# A nanobody against phosphatidylethanolamine N-methyltransferase

The target is phosphatidylethanolamine/phosphatidyl-N-methylethanolamine N-methyltransferase.

Target sequence: MGGLRLKERLGKKFDEEIRFFKGMMQGPRIVGSIVPTSSITARRMASIVNPNSGLPVLELGPGTGAITKAILQRGVKPENLVAIEYSTDFYEHLVRMYPGVNVINGDAFNLDKTLAHMEGQKFDSAVSAVPLLNFPMQARTAMLESILDRLPHGRPFLQISYGAVSPIIARPDRYHIQHFDFIVRNIPPAQLWIYRRS

Starting nanobody, numbered sequentially like the target: QVQLVETGGGLVQPGGSLRLSCTASGYTFSDSDMNWVRQAPGKGLEWLSGINSGGSVAYYVDSVKGRFTISRDNAKNTLYLQMNSLQPDDTAVYFCARLGFDPKTYSLILYWGQGTQVTVSS

Computed backbone of the complex, before any changes:
């Protein structure tokens, strides 16, 4: 990066994401940032949550917590939000920034282990920022099935993706796929997909 | 080390054209989607266009549709932006950006270069 710092060229818009990326890298230069989730995108994703259902909300891969914040702003009490984060650094950040939220440092691809302390628990809905396109299709479908088994019938699982099509292959006898939105203001733009048990 | 280097910027008159290039190294270029983003003076970042890893699908923000064309040459590890009908409000620093994945954190990382200045003025 020539004589201009990354922070100066990008303004302060991505400051939190830049700080986390710098903490992950060993070295003096920064050449990237965690992909940000815009407030518009986060609010759109949170819109599928029913804060009055009497069931907790499941969040997968919250990262810096943009979607976490939007879920709470929708009226979900912190004790009714369960957030699964793989990264220990993001886990520690979320615990600090969102007191009362049930943050779990665990693997969203192994919910039987990660949620073993909540066996039998049903969730109102699930919202995911796990980057599914970077995992094999078998893992994506297994995660979807595991999540849908933990939702009341017909309740939604919402996934953000940066690809052109659903990140999960169609199986119409098992679940329905809905293209929920295209968010051009996100960088990069995002597709939102909803899955429901058939 | 991922490295992206933008070239091809400069001063151009309104209505003119420029072709930006972005040369990539430090990763398998053909495995990643690529993007163009710009920052006008005193403004935030604006995403302009993206292209999938194989080059078969391209997307554009409405304000550049029909004027800008994204393309890639995977054999040369190079991303392109052809910009036509340039106007003064296209003046900005233009960055190419790669969407990468970190398996240690399950995070998507947006890498970008130093940028190249485009100035549209009489």
């Amino acid at each position: 990066m020539g004589g201009l710092r990354l922070k100066e060229r990008l303004g302060k818009k991505f400051d939190e994401e830049i700080r986390f990326f710098k903490g992950m890298m060993q070295g003096p230069r920064i050449v990237g940032s965690i992909v940000p989730t815009s407030s518009i995108t986060a609010r759109r994703m949170a819109s599928i949550v029913n804060p009055n259902s009497g069931l907790p909300v499941l969040e997968l891969g919250p990262g810096t917590g943009a979607i976490t914040k939007a879920i709470l702003q929708r009226g979900v009490k912190p004790e009714n939000l369960v957030a699964i984060e793989y990264s220990t650094d993001f886990y520690e950040h979320l615990v600090r920034m969102y007191p009362g939220v049930n943050v779990i440092n665990g693997d969203a691809f192994n919910l039987d282990k990660t949620l073993a302390h909540m066996e039998g628990q049903k969730f109102d809905s699930a919202v995911s920022a796990v980057p599914l396109l970077n995992f094999p299709m078998q893992a994506r479908t297994a995660m979807l099935e595991s999540i849908l088994d933990r939702l009341p019938h017909g309740r939604p699982f919402l996934q953000i993706s940066y690809g052109a099509v659903s990140p999960i292959i169609a199986r119409p006898d098992r679940y329905h796929i809905q293209h929920f939105d295209f968010i051009v203001r996100n960088i990069p733009p995002a597709q939102l997909w909803i899955y429901r048990r058939s | 080390q991922v490295q992206l280097v933008e070239t091809g910027g400069g001063l151009v008159q309104p209505g003119g054209s420029l072709r930006l290039s972005c040369t990539a190294s430090g990763y398998t270029f053909s495995d990643s989607d690529m993007n163009w983003v710009r920052q006008a003076p005193g403004k935030g970042l604006e995403w302009l266009s993206g292209i999938n890893s194989g080059g078969s699908v391209a997307y554009y923000v409405d304000s550049v549709k029909g004027r800008f064309t994204i393309s890639r040459d995977n054999a040369k590890n190079t991303l392109y932006l052809q910009m036509n009908s340039l106007q003064p409000d296209d003046t900005a620093v233009y960055f190419c950006a790669r969407l990468g994945f970190d398996p240690k954190t399950y995070s998507l990382i947006l890498y970008w270069g130093q940028g190249t200045q485009v100035t549209v003025s009489s």

All structures and binding effects here are computed predictions, and experiments might show otherwise.

## Design 1: valine 57 to isoleucine, tyrosine 59 to methionine, tyrosine 106 to tryptophan, leucine 108 to asparagine

Against the starting nanobody, this variant wins on predicted affinity and becomes the incumbent. In CDR3, Trp106 gives up tyrosine's hydrogen bond to target Asp107 but sets a larger ring against the target's aromatic Tyr86, Phe109 and Phe135. Binder Asn108 keeps the backbone hydrogen bond to target Val35 and trades packing on Pro131 for a hydrogen bond to Asn134.

In CDR2, Met59 settles against target Ala164, which tyrosine only grazed, and Ile57 just reaches it. The pose also shifts, so no single substitution can claim the gain.

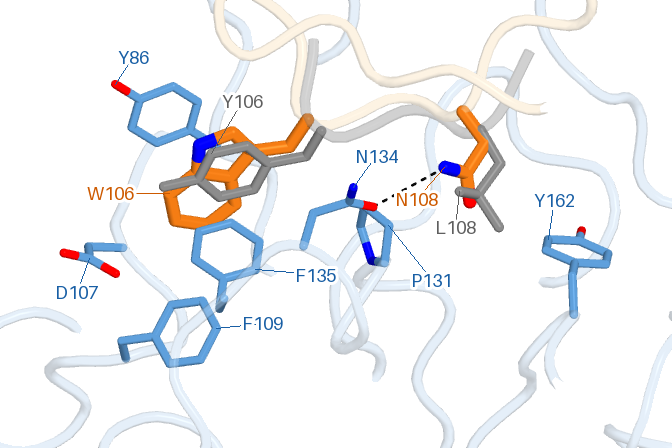
Tyrosine 106 to tryptophan and leucine 108 to asparagine, with old side chains gray, new ones orange, and target residues including Tyr86, Asn134 and Phe135 blue. Here and below, any dashes link polar atoms that lie close in one sampled model; the discussion ignores those that don't recur across predictions.

## Design 2: leucine 99 to isoleucine, phenylalanine 101 to tyrosine, leucine 110 to isoleucine

As modelled, these substitutions are a non-event for binding, and the incumbent stays. Binder position 99 loses target Tyr162, position 101 loses Phe135, and position 110 loses Ile187 and Pro188. Binder Asn108 also drops its bond to target Asn134, while Trp106 gains Pro131. The contacts do not explain why these losses cost so little.

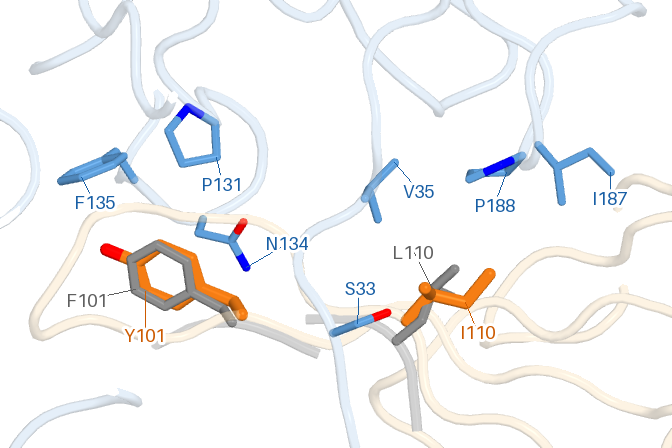
Leucine 110 to isoleucine and phenylalanine 101 to tyrosine, with target Phe135, Ile187 and Pro188.

## Design 3: serine 32 to aspartate, methionine 59 to tyrosine, glycine 100 to alanine, tryptophan 106 to tyrosine

The prediction for this set is a large setback. In the incumbent, Ser32 and Gly100 make no lasting contact, whereas Met59 meets target Ala164 and Trp106 meets the aromatic cluster. The variant cannot be placed reliably on the target, leaving the cause open.

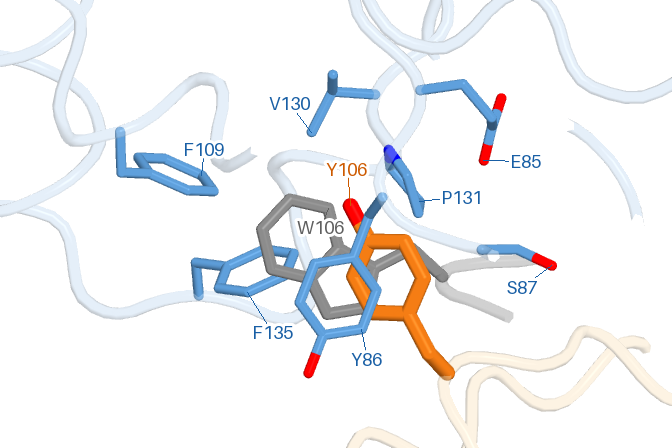
Tryptophan 106 to tyrosine, overlaid on the earlier pose near target Tyr86, Phe109 and Phe135.

## Design 4: serine 32 to aspartate, aspartate 102 to serine, tyrosine 111 to valine

On this prediction, the substitutions would make binding stronger, and all are carried forward. Binder Tyr111 lay against target Gly32; Val111 instead meets Phe21, a suitable partner for a small hydrophobic side chain. Binder Ser102 reaches target Met24 where aspartate had no stable contact, and Asp32 stays off the interface. The pose shifts and the framework picks up target Leu6, so credit belongs to the combination.

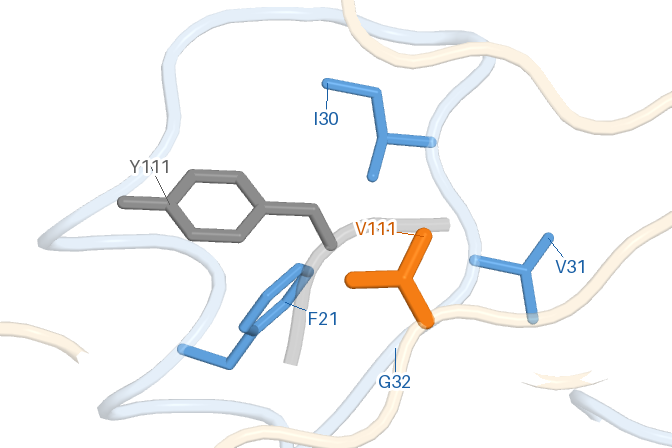
Tyrosine 111 to valine, with target Phe21 and Gly32.

## Design 5: isoleucine 57 to arginine, lysine 104 to histidine, valine 111 to isoleucine

With the binder so modified, its predicted affinity falls. Binder Arg57 loses the light touch on target Ala164, while His104 still grazes Tyr86 and Ile111 still meets Phe21. Charge at 57 or extra bulk at 111 may be unwelcome, but the contacts reveal little.

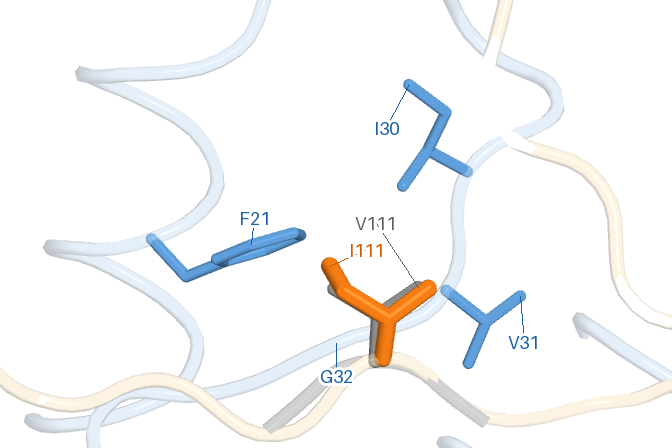
Valine 111 to isoleucine, with target Phe21 and Ile30.

## Design 6: aspartate 31 to serine, aspartate 33 to proline

Against the incumbent, this variant wins on computed affinity and takes its place. Neither CDR1 position holds a target contact before or after, and binder Phe95 loses target Leu6, so contacts do not explain the gain. Proline may stiffen the loop, or shedding negative charge may help.

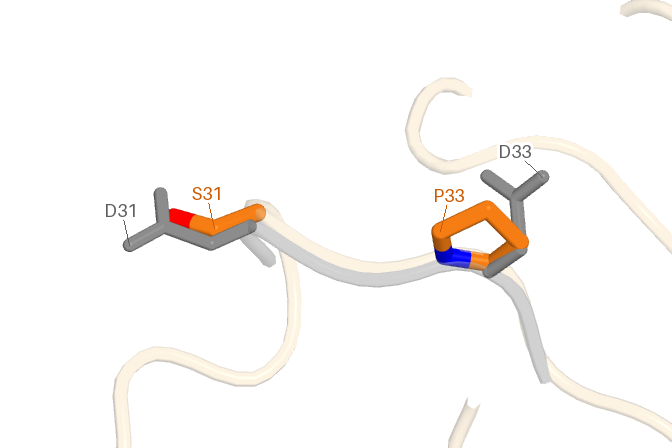
Aspartate 33 to proline and aspartate 31 to serine, with no target residue near enough to draw.

## Design 7: lysine 104 to histidine, tryptophan 106 to valine

This pair reads as a large loss for predicted binding, and no dependable pose emerges. The incumbent's Lys104 only brushes target Tyr86, whereas its Trp106 lies against target Tyr86, Asp107, Phe109 and Phe135. Valine probably cannot cover that surface, although its effect is not isolated.

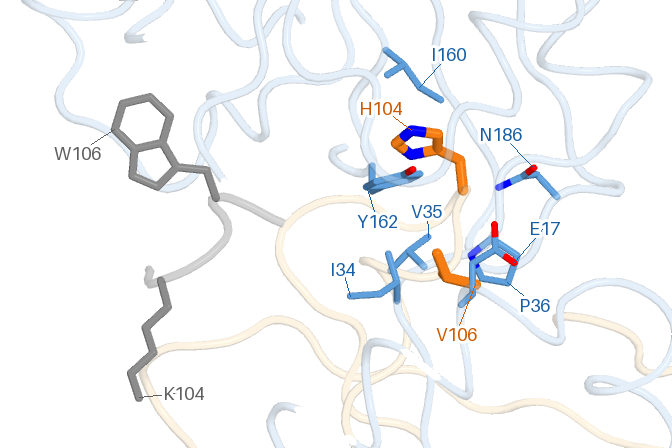
Tryptophan 106 to valine and lysine 104 to histidine, overlaid on the earlier pose with target Ile34, Val35 and Tyr162.

## Design 8: asparagine 108 to leucine, leucine 110 to lysine

The computed verdict is a severe setback, with no trustworthy pose. Leucine cannot make the side-chain hydrogen bond to target Asn134, though the starting nanobody accommodates it. Lysine is the likelier culprit, since it puts a charge where binder Leu110 rests on the target's nonpolar Ile187 and Pro188.

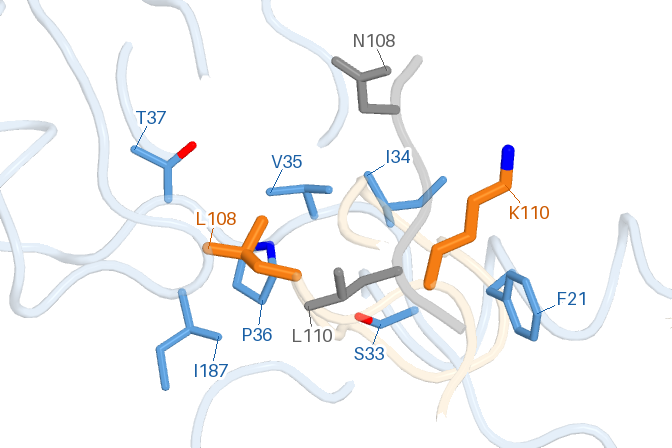
Asparagine 108 to leucine and leucine 110 to lysine, overlaid on the earlier pose with target Ser33, Val35 and Ile187.

## Design 9: tryptophan 106 to tyrosine, serine 107 to methionine, asparagine 108 to leucine

These substitutions are expected to make binding weaker. Binder Tyr106 regains its hydrogen bond to target Asp107, and binder Met107 extends beyond target Ile34 to Gly63 and Phe90. However, binder Leu108 exchanges the bond to target Asn134 for packing on Pro131, while binder Trp47 and Leu99 lose target Val184 and Tyr162. The added contacts apparently fail to repay the losses.

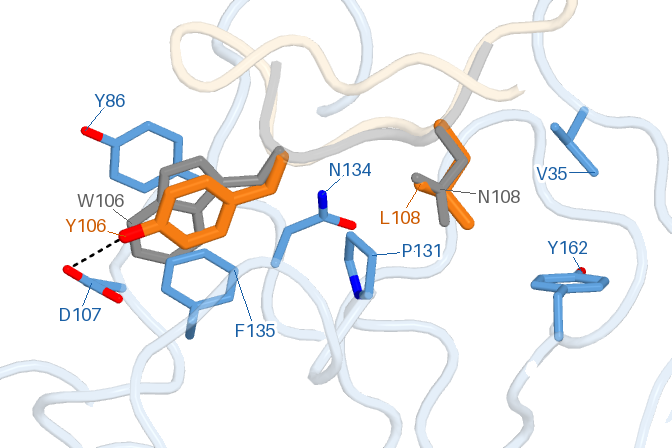
Tryptophan 106 to tyrosine and asparagine 108 to leucine, with target Asp107, Pro131 and Asn134.

## Design 10: methionine 59 to tyrosine, tryptophan 106 to tyrosine, serine 107 to glutamate

Through these changes, modelled affinity falls steeply. Binder Tyr59 hydrogen-bonds to the backbone of target Ala164, and Tyr106 to target Asp107. Binder Glu107 keeps target Ile34 and adds Phe90, but brings its negative charge close to Glu85. Repulsion plausibly contributes, as may lost framework packing on target Val184 and Ile187.

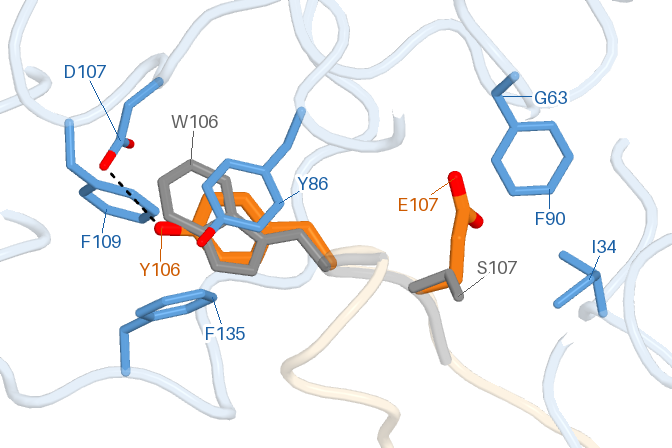
Tryptophan 106 to tyrosine and serine 107 to glutamate, with target Ile34, Phe90 and Asp107.

## Design 11: asparagine 108 to aspartate, isoleucine 109 to proline, leucine 110 to isoleucine

Against the incumbent, this variant loses heavily on predicted affinity, and its placement is uncertain. The incumbent's residues 108 and 110 pair backbone to backbone with target Val35 and Ser33, while its Ile109 meets Phe21. Proline could distort this strand-like stretch, and aspartate could pay a penalty for burying charge.

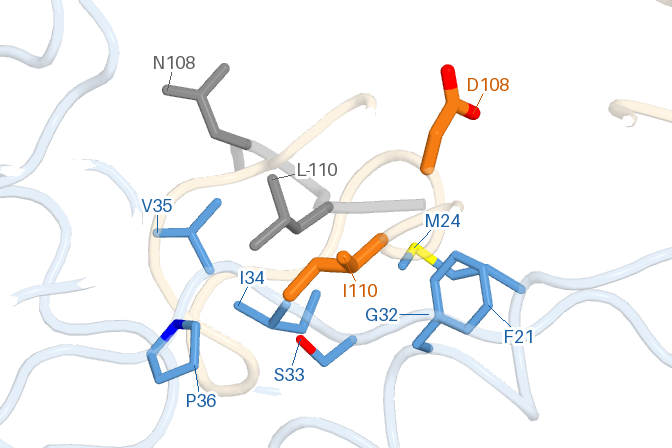
Leucine 110 to isoleucine and asparagine 108 to aspartate, overlaid on the earlier pose with target Ser33, Ile34 and Val35.

## Design 12: tryptophan 106 to tyrosine, asparagine 108 to leucine, valine 111 to tyrosine

As modelled, restoring these starting residues is a large loss for binding. Binder Tyr106 recovers the hydrogen bond to target Asp107, but Leu108 forfeits the one to Asn134, and Tyr111 leaves Phe21 for Ile30 and Gly32. The drop exceeds that of design 9, which suggests a role for position 111, although the two designs also differ at 107.

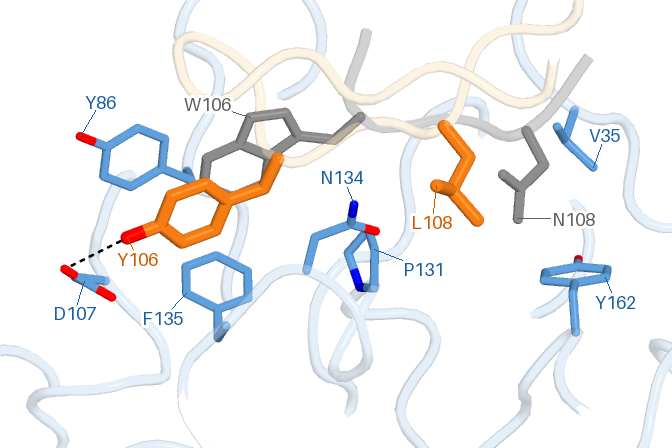
Tryptophan 106 to tyrosine and asparagine 108 to leucine, with target Tyr86, Asp107 and Asn134.

## Design 13: methionine 59 to tyrosine, tryptophan 106 to tyrosine, serine 107 to leucine

In sum, the prediction is a major setback. Binder Tyr59 bonds to the backbone of target Tyr162, and Tyr106 keeps the aromatic cluster but loses target Asp107. Binder Leu107 adds target Gly63 and Phe90, while Trp47 loses Val184. Neutral leucine does not rescue the combination seen in design 10, so repulsion alone is unlikely to explain that result.

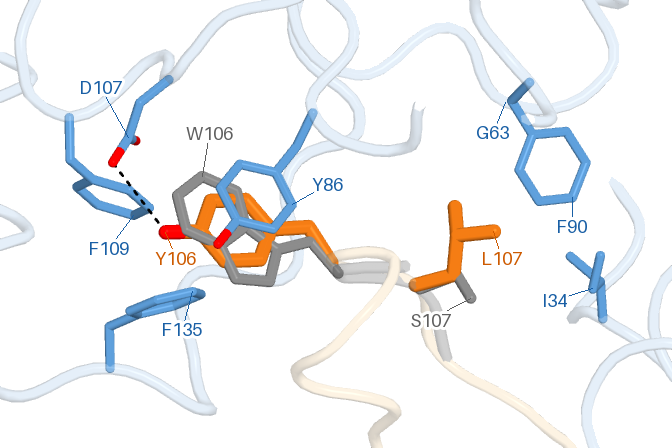
Tryptophan 106 to tyrosine and serine 107 to leucine, with target Ile34, Gly63 and Phe90.

## Design 14: glycine 100 to alanine, tryptophan 106 to tyrosine, asparagine 108 to leucine, valine 111 to tyrosine

On this prediction, binding would be much weaker. Binder Ala100, like glycine, has no lasting target contact. The rest resembles design 12: the hydrogen bond to target Asp107 returns, that to Asn134 disappears, and binder Tyr111 abandons Phe21, here only skimming Val31 and Gly32.

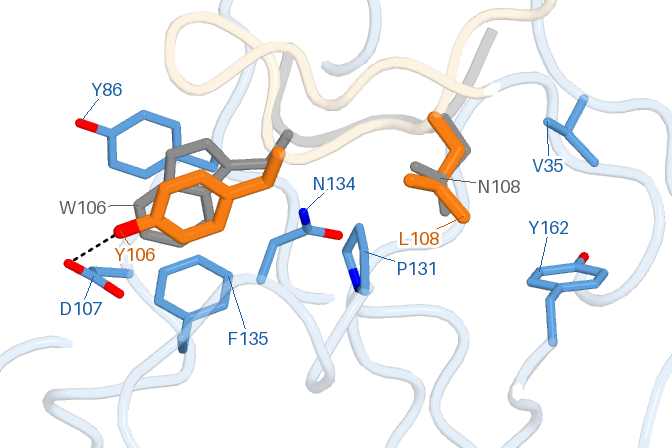
Tryptophan 106 to tyrosine and asparagine 108 to leucine, with target Phe109, Pro131 and Tyr162.

## Design 15: serine 102 to arginine, threonine 105 to alanine, leucine 110 to isoleucine

With these substitutions, computed affinity falls. Binder Ala105 only brushes target Ser87 and Phe90, where threonine packed, and Arg102 grazes Ile34 instead of Met24. Binder Ile110 keeps its backbone bond but leaves target Ile187 and Pro188 for Val35, and the pose shifts. Isoleucine is tolerated in design 2, so the other substitutions may matter more.

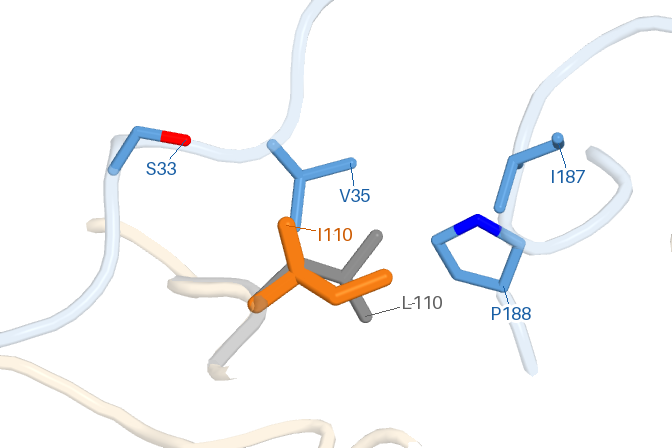
Leucine 110 to isoleucine, with the old binder overlaid on the new pose beside target Val35, Ile187 and Pro188.

## Design 16: proline 103 to glutamine, asparagine 108 to histidine

Against the incumbent, this pair loses by a wide margin on predicted affinity. Binder His108 packs against target Val35, Pro131 and Tyr162 but lacks the hydrogen bonds to both Val35 and Asn134, suggesting that its ring displaces the backbone. Binder Gln103 grazes target Tyr86 as proline did, though it may loosen the loop.

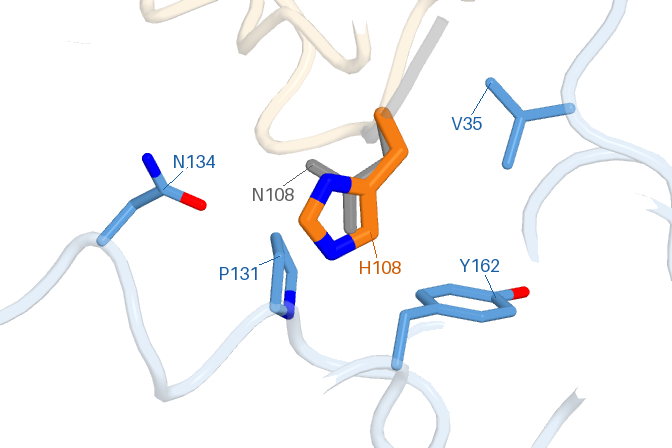
Asparagine 108 to histidine, with target Val35, Pro131, Asn134 and Tyr162.

## Design 17: proline 33 to serine, tryptophan 106 to tyrosine, asparagine 108 to leucine, valine 111 to tyrosine

This set amounts to a large loss for modelled binding. Binder position 33 stays off the interface, while Tyr106 and Leu108 again gain the bond to target Asp107 and lose that to Asn134. Binder Tyr111 retains target Phe21 this time, so losing that contact cannot explain every setback involving this tyrosine. Neighbouring Trp112 loses its packing on target Val31.

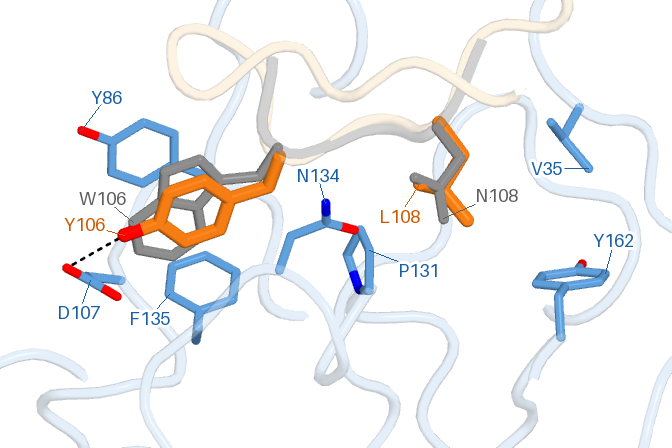
Tryptophan 106 to tyrosine and asparagine 108 to leucine, with target Val35, Asn134 and Phe135.

## Design 18: threonine 28 to asparagine, methionine 59 to tyrosine, valine 111 to tyrosine

The predicted result is a severe setback. Binder position 28 holds no contact either way, Tyr59 adds a hydrogen bond to the backbone of target Tyr162, and Tyr111 moves from Phe21 to Gly32. With binder Trp106 and Asn108 retained, suspicion falls on the bulky tyrosines, though neither is tested alone.

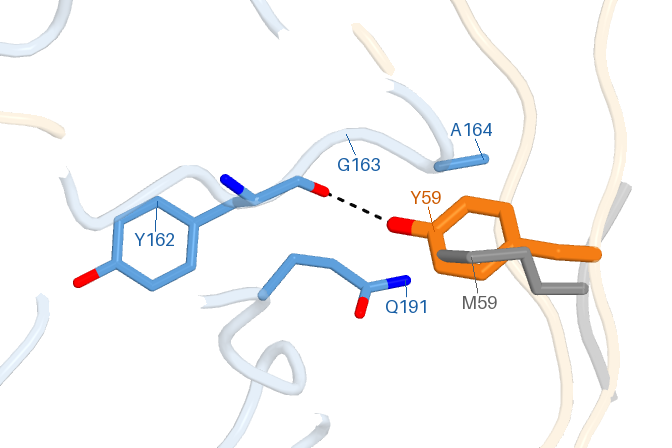
Methionine 59 to tyrosine, with target Tyr162, Gly163, Ala164 and Gln191.

## The resulting nanobody

Design 6 is the best overall, with far stronger predicted binding than the start. It combines the substitutions of designs 1, 4 and 6: Ser31, Asp32, Pro33, Ile57, Met59, Ser102, Trp106, Asn108 and Val111.

Final sequence: QVQLVETGGGLVQPGGSLRLSCTASGYTFSSDPMNWVRQAPGKGLEWLSGINSGGSIAMYVDSVKGRFTISRDNAKNTLYLQMNSLQPDDTAVYFCARLGFSPKTWSNILVWGQGTQVTVSS

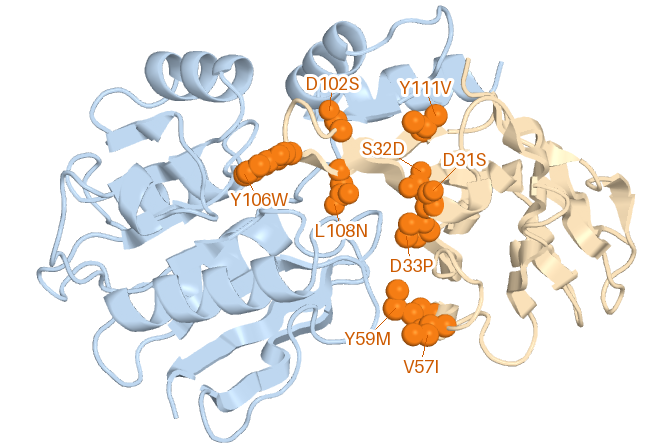
The final complex, with the target pale blue, the binder pale orange, and side chains that differ from the start as orange spheres.

## What this target wants from a binder

The predictions favor a binder whose residues 108, 110 and 112 pair with the backbone of target Val35, Ser33 and Val31. Around this anchor, they favor tryptophan at 106 against target Tyr86, Phe109 and Phe135, and a compact neutral amide at 108 facing Asn134.

Hydrophobic packing supplies much of the remainder. Binder Ile109 and Val111 meet target Phe21, Leu110 meets Ile187 and Pro188, Leu99 meets Tyr162, Phe101 meets Phe135, Met59 meets Ala164, and framework Trp47 meets Val184. The favored binder also keeps threonine at 105, a small serine at 107, and a less acidic CDR1 containing Pro33.

The predictions disfavor combinations with a smaller residue at binder position 106, a longer one at 107, replacements for Asn108, proline at 109, lysine at 110, or tyrosine at 59 or 111. Because substitutions always come in groups, each preference is an inference. An added hydrogen bond or contact is no assurance of better predicted binding, especially when packing is lost elsewhere.